Variants of a minibinder against Paenibacillus RPN8/RPN11

The starting design was a 69-residue minibinder modelled with its second strand paired along a strand of the target and its first helix resting beside that pairing. The target was the Paenibacillus protein annotated as proteasome lid subunit RPN8/RPN11, containing a Jab1/MPN metalloenzyme (JAMM) motif.

Target sequence: MITITAQAYRELAGYCVSKLPVEACGLLSGREGIAETCWPITNREESPTAFTMDEAELDMVLEEIERSGEELVGMFHSHPTAAAKPSPFDKEHIVFPCSYLILSLASGRPRLRSYKPQEGELIPERITIIYDK

Starting binder sequence: RFTTENKDGVFVEGKPENTEDALSFIRFALEFLSLDEDEAYRLFNELAEYMGDKVDEDKLEAVLESYLQ

The two are predicted to dock like this:
């Protein structure tokens, strides 16, 4: 299960929408395993069906997460026209031991799913949004 | 705390304490969970029961009706 604040979700969703028609990506960090901070990262691919996080931005964000005393909780990307399911590409590019979130924008309403990496697979996991105003 | 979920097992959780909190909460939950009509009515009824006298149910229902248009 992954827990995310409503604020971090709004930032993630707003960013993903702002990047249409290309895939957006980035990181989520926080304390006590809660995703509290959204870190947009430029998609170097500029593609509606693939993403590669800009390496310099990725390195800077990882350093900032560590310096702030937070932990990496998740990595997200969007699917402008596909369901929120891992593609073969997504499964081949599991890099971090964190949750992998996919936001589908295919159906007119954002649909968020989360997956935990386990032995080369992405296993569905529950999402809880904490809405405290 | 109040918790609601959609049929896909996605949860929204909060602590609404007055009418303004409840309106903000239900708007977010309806949109984020993409609830269908039956789920939306269940959310409304459960939130109204949870809040009791702390919520103006007419205002809460107006949010539901706007969502279902």
């Amino acid at each position: 299960m992954i827990t995310i604040t409503a604020q971090a979700y709004r930032e993630l969703a707003g960013y993903c929408v702002s990047k249409l028609p290309v895939e957006a990506c980035g990181l989520l960090s926080g304390r006590e395993g809660i995703a509290e901070t959204c870190w947009p990262i430029t998609n170097r691919e500029e593609s509606p069906t693939a993403f590669t996080m800009d390496e310099a931005e990725l390195d800077m964000v990882l350093e900032e997460i560590e310096r702030s005393g937070e932990e990496l909780v998740g990595m997200f990307h969007s699917h402008p026209t596909a369901a929120a399911k891992p593609s073969p590409f997504d499964k081949e590019h599991i890099v971090f031991p964190c949750s992998y979130l996919i936001l589908s924008l295919a159906s007119g309403r954002p649909r968020l799913r989360s997956y935990k990496p386990q032995e080369g697979e992405l296993i569905p996991e529950r999402i809880t949004i904490i809405y405290d105003k | 705390r109040f918790t609601t979920e959609n049929k896909d097992g996605v949860f929204v959780e909060g602590k609404p304490e007055n009418t303004e909190d409840a309106l903000s909460f239900i708007r977010f939950a309806l949109e984020f969970l993409s609830l269908d009509e039956d789920e939306a009515y269940r959310l409304f009824n459960e939130l109204a029961e949870y809040m009791g006298d702390k919520v103006d149910e007419d205002k809460l229902e107006a949010v539901l009706e706007s969502y279902l248009q």

Binder F11 and E13 made backbone hydrogen bonds along target I127, I129 and Y131, while binder V12 lay against I129. From the binder's first helix, S24 and F25 met target Y131, F28 sat among target A6, I129 and Y131, and F32 touched target Y9 and I129. In the binder's loops, D8 formed salt bridges with target R111 and R113, and S34 rested on target R109.

Nothing was measured: the structures were predicted, and the effect of each swap was inferred from the computed interface. Every swap was in the binder, and each mutant was compared with the parent sequence, meaning the best design up to that point.

1. E13→T, in the second strand, was predicted to improve binding. Threonine kept the backbone hydrogen bonds to target I129 and Y131 and added packing against I130, while binder V10 gained contact with target I127. Its β-branched side chain favors strands, which may have steadied the pairing. The swap was carried forward.

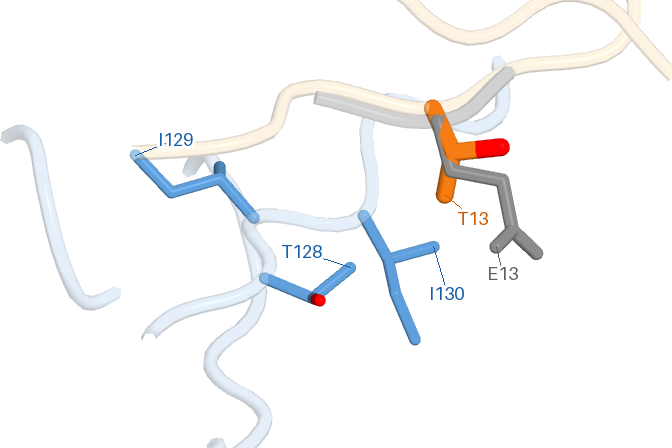
E13→T, with the old side chain in gray, the new one in orange and target T128, I129 and I130 in blue. Throughout, dashed lines are the polar contacts of just the one model drawn; only those that persist from model to model count as bonds in the text.

2. S24→I, in the first helix, ranked lower and was dropped. Serine had rested against target Y131, whereas the mutant could not be placed on the target with confidence. A larger, branched side chain may have crowded the tyrosine.

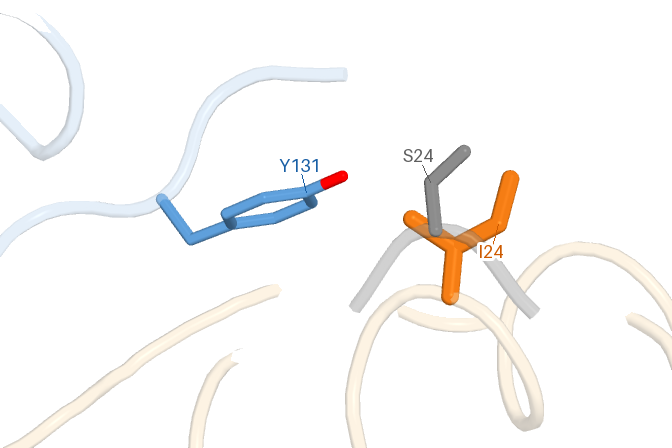
S24→I beside target Y131.

3. K15→Q, in the loop after the second strand, left predicted binding essentially unchanged. Lysine and glutamine both only grazed target Y131 and D132, so the positive charge probably contributed little despite the nearby aspartate. The parent sequence kept K15.

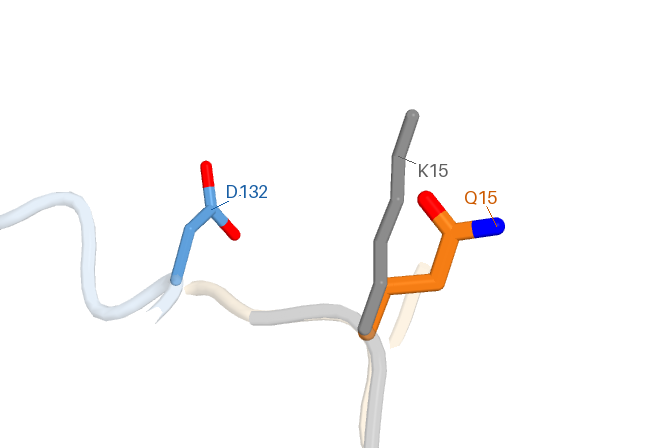
K15→Q with target D132.

4. R1→H and F28→L together made a mutant that was far less likely to bind, by the model. In the parent sequence, the N-terminal R1 formed a salt bridge with target D132, and F28 nestled among target A6, R10, I129 and Y131. No reliable arrangement emerged for the mutant. Losing the charge, the aromatic ring or both could have been responsible, and neither swap was kept.

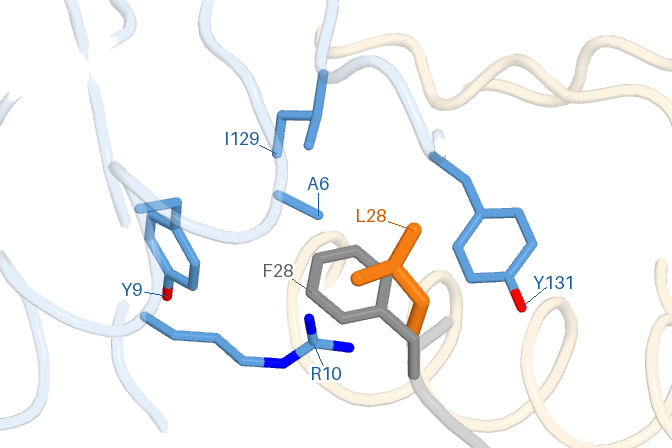
F28→L among target A6, Y9, R10, I129 and Y131.

5. F25→A, in the first helix, was predicted to impair binding. Alanine still touched target Y131, but a methyl group offers a tyrosine much less surface than a phenyl ring does, which likely explained the decline. F25 stayed.

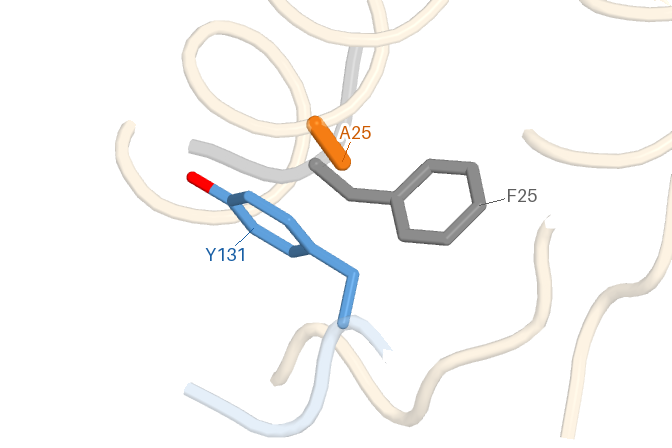
F25→A next to target Y131.

6. T13→F with F28→V ranked far lower and was set aside. T13 had paired with the target strand and touched I130, while F28 had spanned the target's helix and strand. The mutant's position on the target was uncertain. Valine may have been too short to replace the ring, although its effect could not be separated from that of the added bulk at position 13.

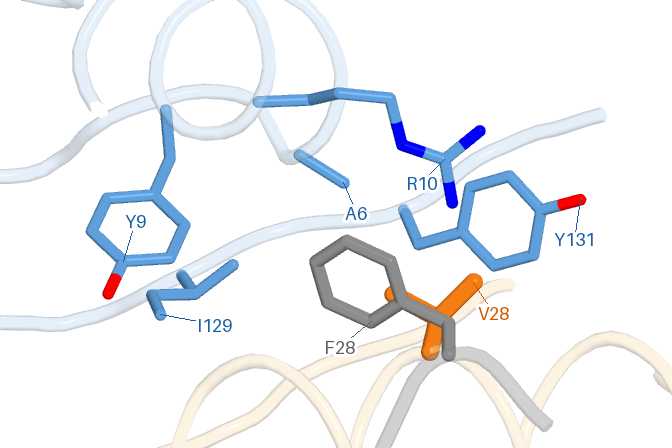
F28→V with target A6, Y9, R10, I129 and Y131.

7. With L35→P, in the loop after the first helix, predicted binding was about the same. Either residue merely brushed target R109, and the loop apparently tolerated proline's restricted backbone. The swap was not adopted.

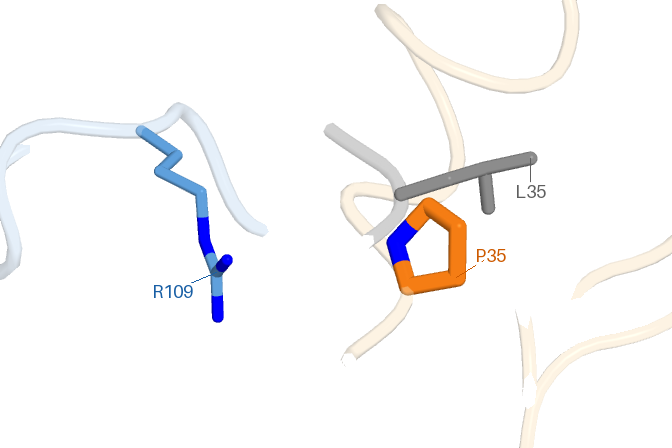
L35→P near target R109.

8. K15→Y reduced predicted binding and was not kept. The lysine's glancing contact with target Y131 and D132 gave way to no consistent contact at all. The salt bridge from binder R1 to target D132 also disappeared, as did the packing of binder T13 against target I130. A bulky ring may have disturbed this end of the pairing where flexible glutamine had not.

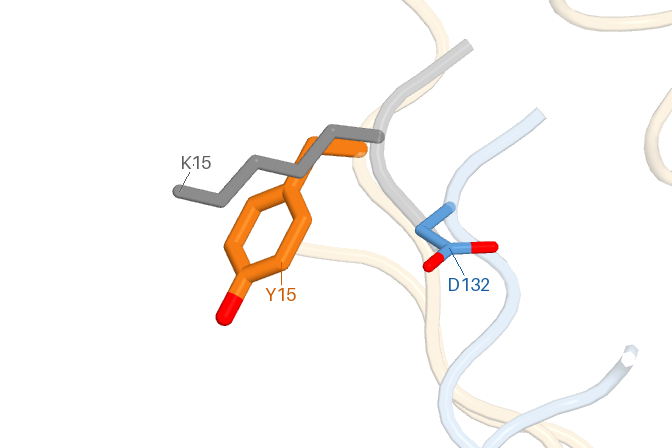
K15→Y with target D132.

9. L33→M, at the end of the first helix, made the design far more likely to bind, by the model. Neither residue held a steady contact with the target, but neighboring binder F32 gained a backbone hydrogen bond to target Y9 and packing against target A13 and P110. The benefit was presumably indirect, perhaps because flexible methionine let the helix settle differently. This mutant became the parent sequence.

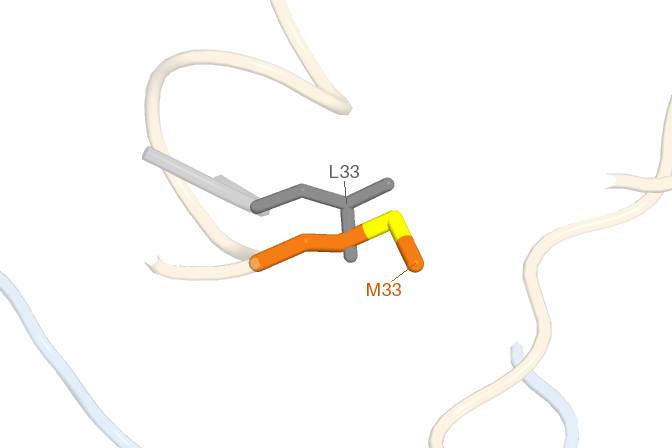
L33→M, with no target residue close enough to be drawn.

10. K15→R ranked level with the parent sequence, which stayed as it was. Like lysine, arginine only skimmed target Y131 and D132. This fitted the idea of a peripheral position that accepted flexible polar side chains without gaining much from them.

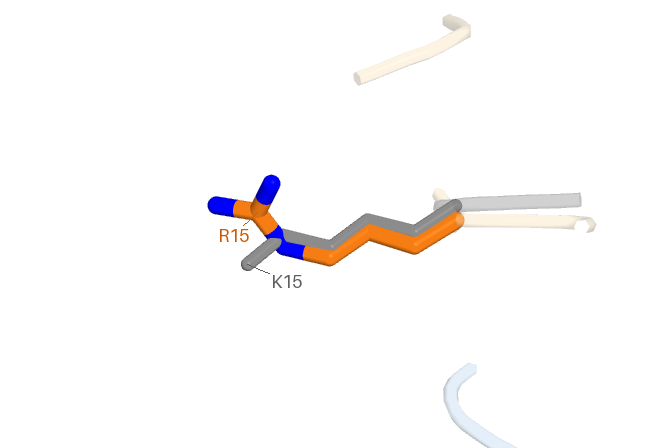
K15→R, with no target residue near enough to show.

11. F25→E was predicted to impair binding severely. Glutamate still lay against target Y131, but binder F32 lost its hydrogen bond to target Y9 and its contacts with target A13 and P110. A carboxylate was probably a poor substitute for a nonpolar ring against the tyrosine, and the losses further along suggested that the helix had shifted. The swap was discarded.

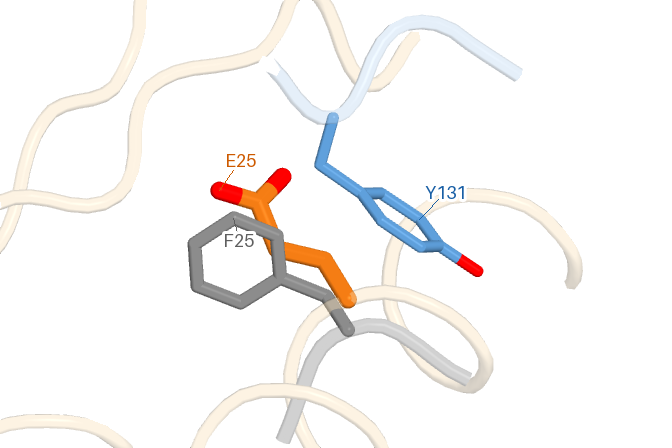
F25→E beside target Y131.

12. F32→A, in the first helix, improved predicted binding and was carried forward. Alanine still touched target Y9 but gave up the backbone hydrogen bond to it, along with packing against target R10, A13 and P110. In exchange, binder F28 reached Y9, binder S34 met target R109, and the backbone of binder L35 hydrogen-bonded to that arginine. Removing the ring may have let its neighbors sit closer.

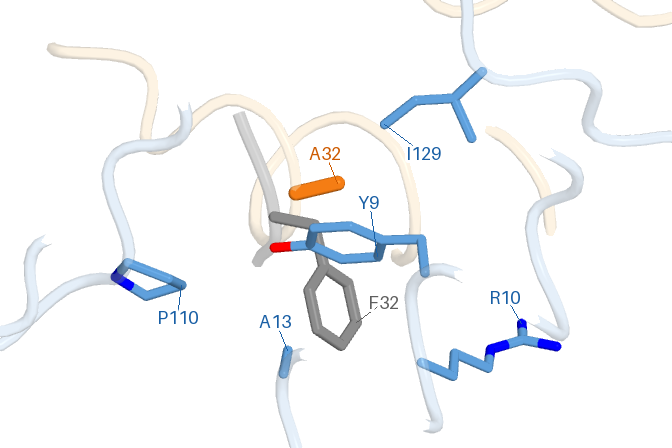
F32→A among target Y9, R10, A13, P110 and I129.

13. F28→M ranked far lower, so F28 was retained. Methionine touched the same target residues as phenylalanine, namely A6, Y9, R10, I129 and Y131, and the contacts alone therefore did not explain the result. A flat, rigid ring may have filled the site better than a flexible chain.

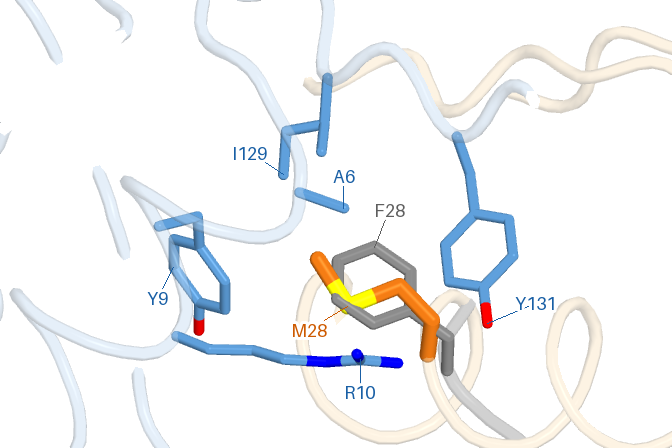
F28→M amid target A6, Y9, R10, I129 and Y131.

14. With F28→I, predicted binding was greatly reduced. Isoleucine reached target R10 and Y131 but no longer A6, Y9 or I129. Binder V10 also lost target I129, and binder S34 lost target R109. New contacts from binder F11 to target I127 and from binder E31 to target P110 evidently did not compensate. Hydrophobicity alone seemed insufficient at this position, and the swap was dropped.

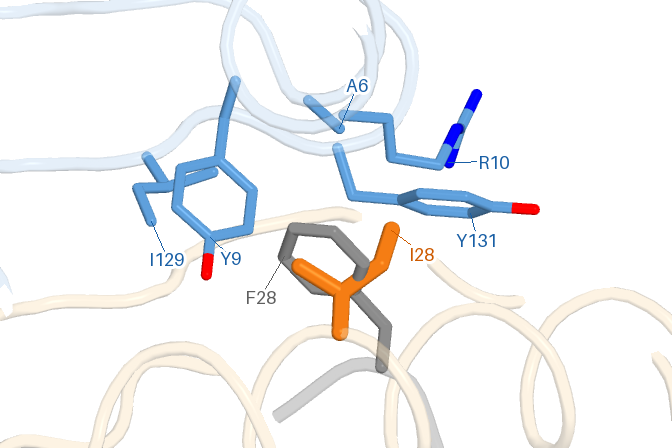
F28→I with target A6, Y9, R10, I129 and Y131.

15. G14→W, at the end of the second strand, left the design much less likely to bind, by the model. Glycine had hardly reached target Y131, whereas tryptophan packed against it, so the contacts gave no clear cause. The indole may have been too large, or the backbone may have needed glycine's freedom. G14 remained.

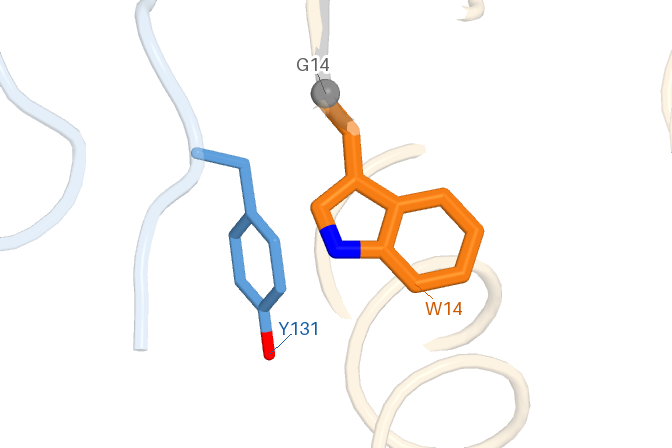
G14→W next to target Y131.

16. S24→V was predicted to impair binding and was set aside. Valine lay against target Y131, as serine had. Taken with the isoleucine mutant, this suggested a preference for a small polar residue over β-branched hydrophobic ones, which can also sit awkwardly in a helix.

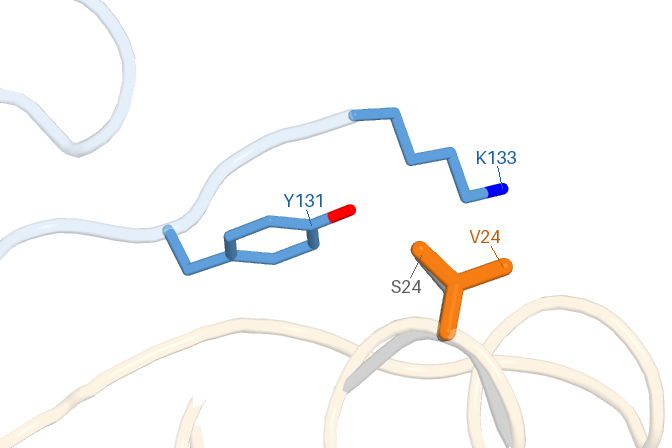
S24→V with target Y131 and K133.

17. S34→Q in the loop, combined with Y67→Q in the third helix, ranked far lower. Serine had touched target R109 and R111 and hydrogen-bonded to the backbone of P110; Q34 instead bonded to R109 and lay against R109 and P110. The hydrogen bonds from binder Y67 and L35 to target R109 were lost, as was the packing of binder V10 against target I127 and I129. Either swap could have upset this polar network, and neither was kept.

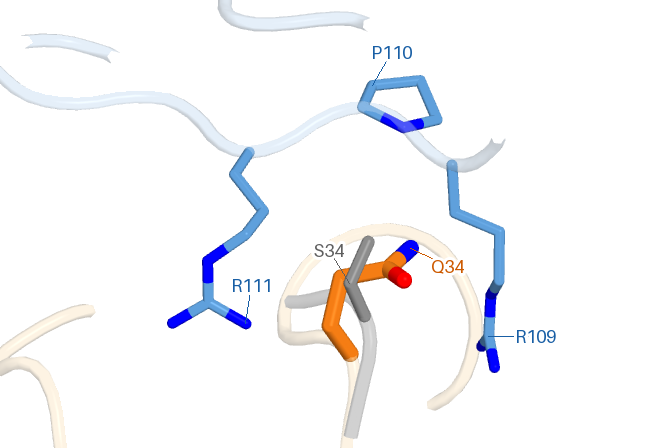
S34→Q near target R109, P110 and R111.

18. F11→S together with M33→L was predicted to improve binding. In the second strand, serine gave up the ring's packing against target R126 and T128, kept the backbone pairing, and added hydrogen bonds to target T128 and the backbone of I127. Binder E5 gained a salt bridge with target R126. Methionine at position 33 had only brushed target R111, and the restored leucine made no lasting contact. Serine plausibly suited this polar face of the target strand, but the two effects were not separated. Both swaps entered the parent sequence.

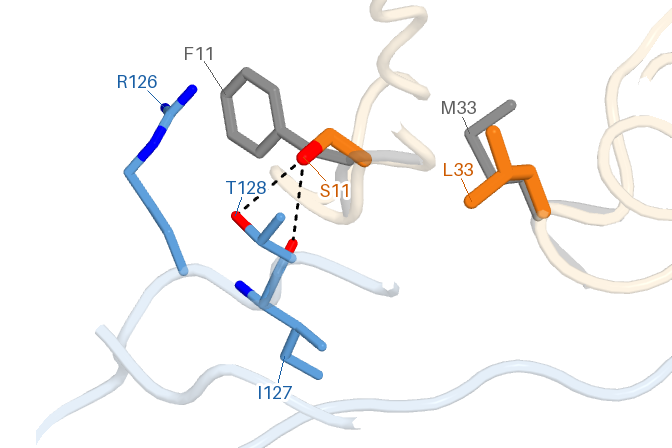
F11→S and M33→L, with target R126, I127 and T128.

19. V12→M, in the second strand, reduced predicted binding. Methionine kept valine's contact with target I129 and extended to Y131, but binder F28 lost its own contact with I129. The longer side chain may have intruded on the ring's space, besides being less suited to a strand. The swap was not kept.

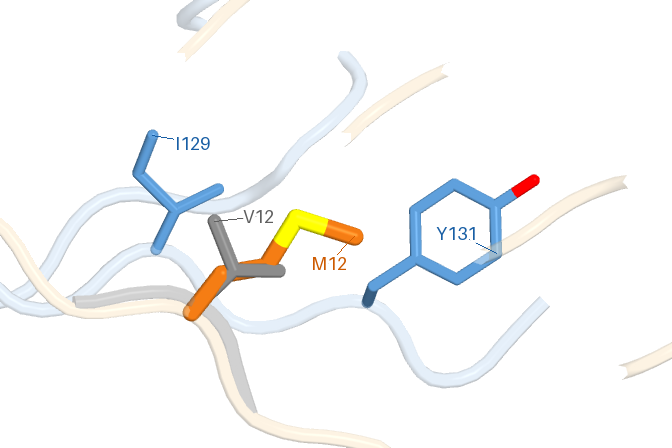
V12→M beside target I129 and Y131.

The best design overall was mutant 18, which ranked far higher than the start and had a confidently predicted interface. It carried F11→S, E13→T and F32→A, with position 33 back at its original leucine.

Final binder sequence: RFTTENKDGVSVTGKPENTEDALSFIRFALEALSLDEDEAYRLFNELAEYMGDKVDEDKLEAVLESYLQ

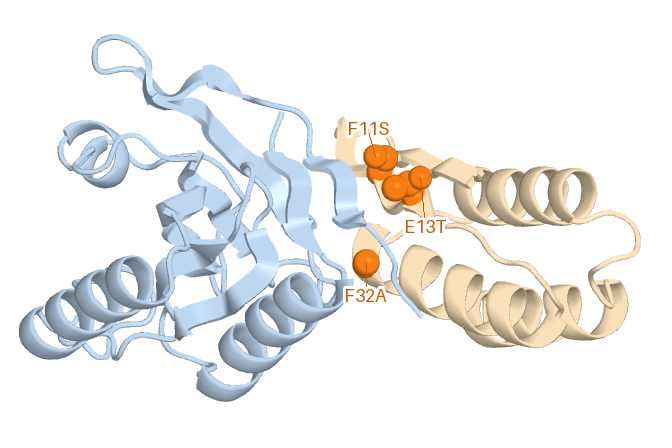
The whole final complex, with the target in pale blue, the binder in pale orange and side chains that differ from the start as orange spheres.

The predictions favored a binder that paired a strand with target I127 to Y131 and set an aromatic ring between that strand and the target helix bearing A6, Y9 and R10. Binder F28 supplied the ring, and every mutant that replaced it ranked far lower. Around target Y131, the model preferred a binder with phenylalanine at 25, a small polar serine at 24 and glycine at 14. Along the binder strand it favored β-branched V12 and T13, with S11 facing the polar side of the target strand, although that serine was tested only alongside another swap.

At the end of the binder's first helix, alanine was favored over phenylalanine at 32. Methionine at 33 helped greatly while F32 was present, but the best design did without it. Binder S34, Y67 and the L35 backbone made hydrogen bonds to target R109 or P110 that appeared worth preserving, and binder E5 and D8 supplied acidic partners for target R126 and R111. The predictions argued against aliphatic replacements at 28, alanine or glutamate at 25, branched hydrophobic residues at 24, methionine at 12, and large aromatic side chains at 14 or 15.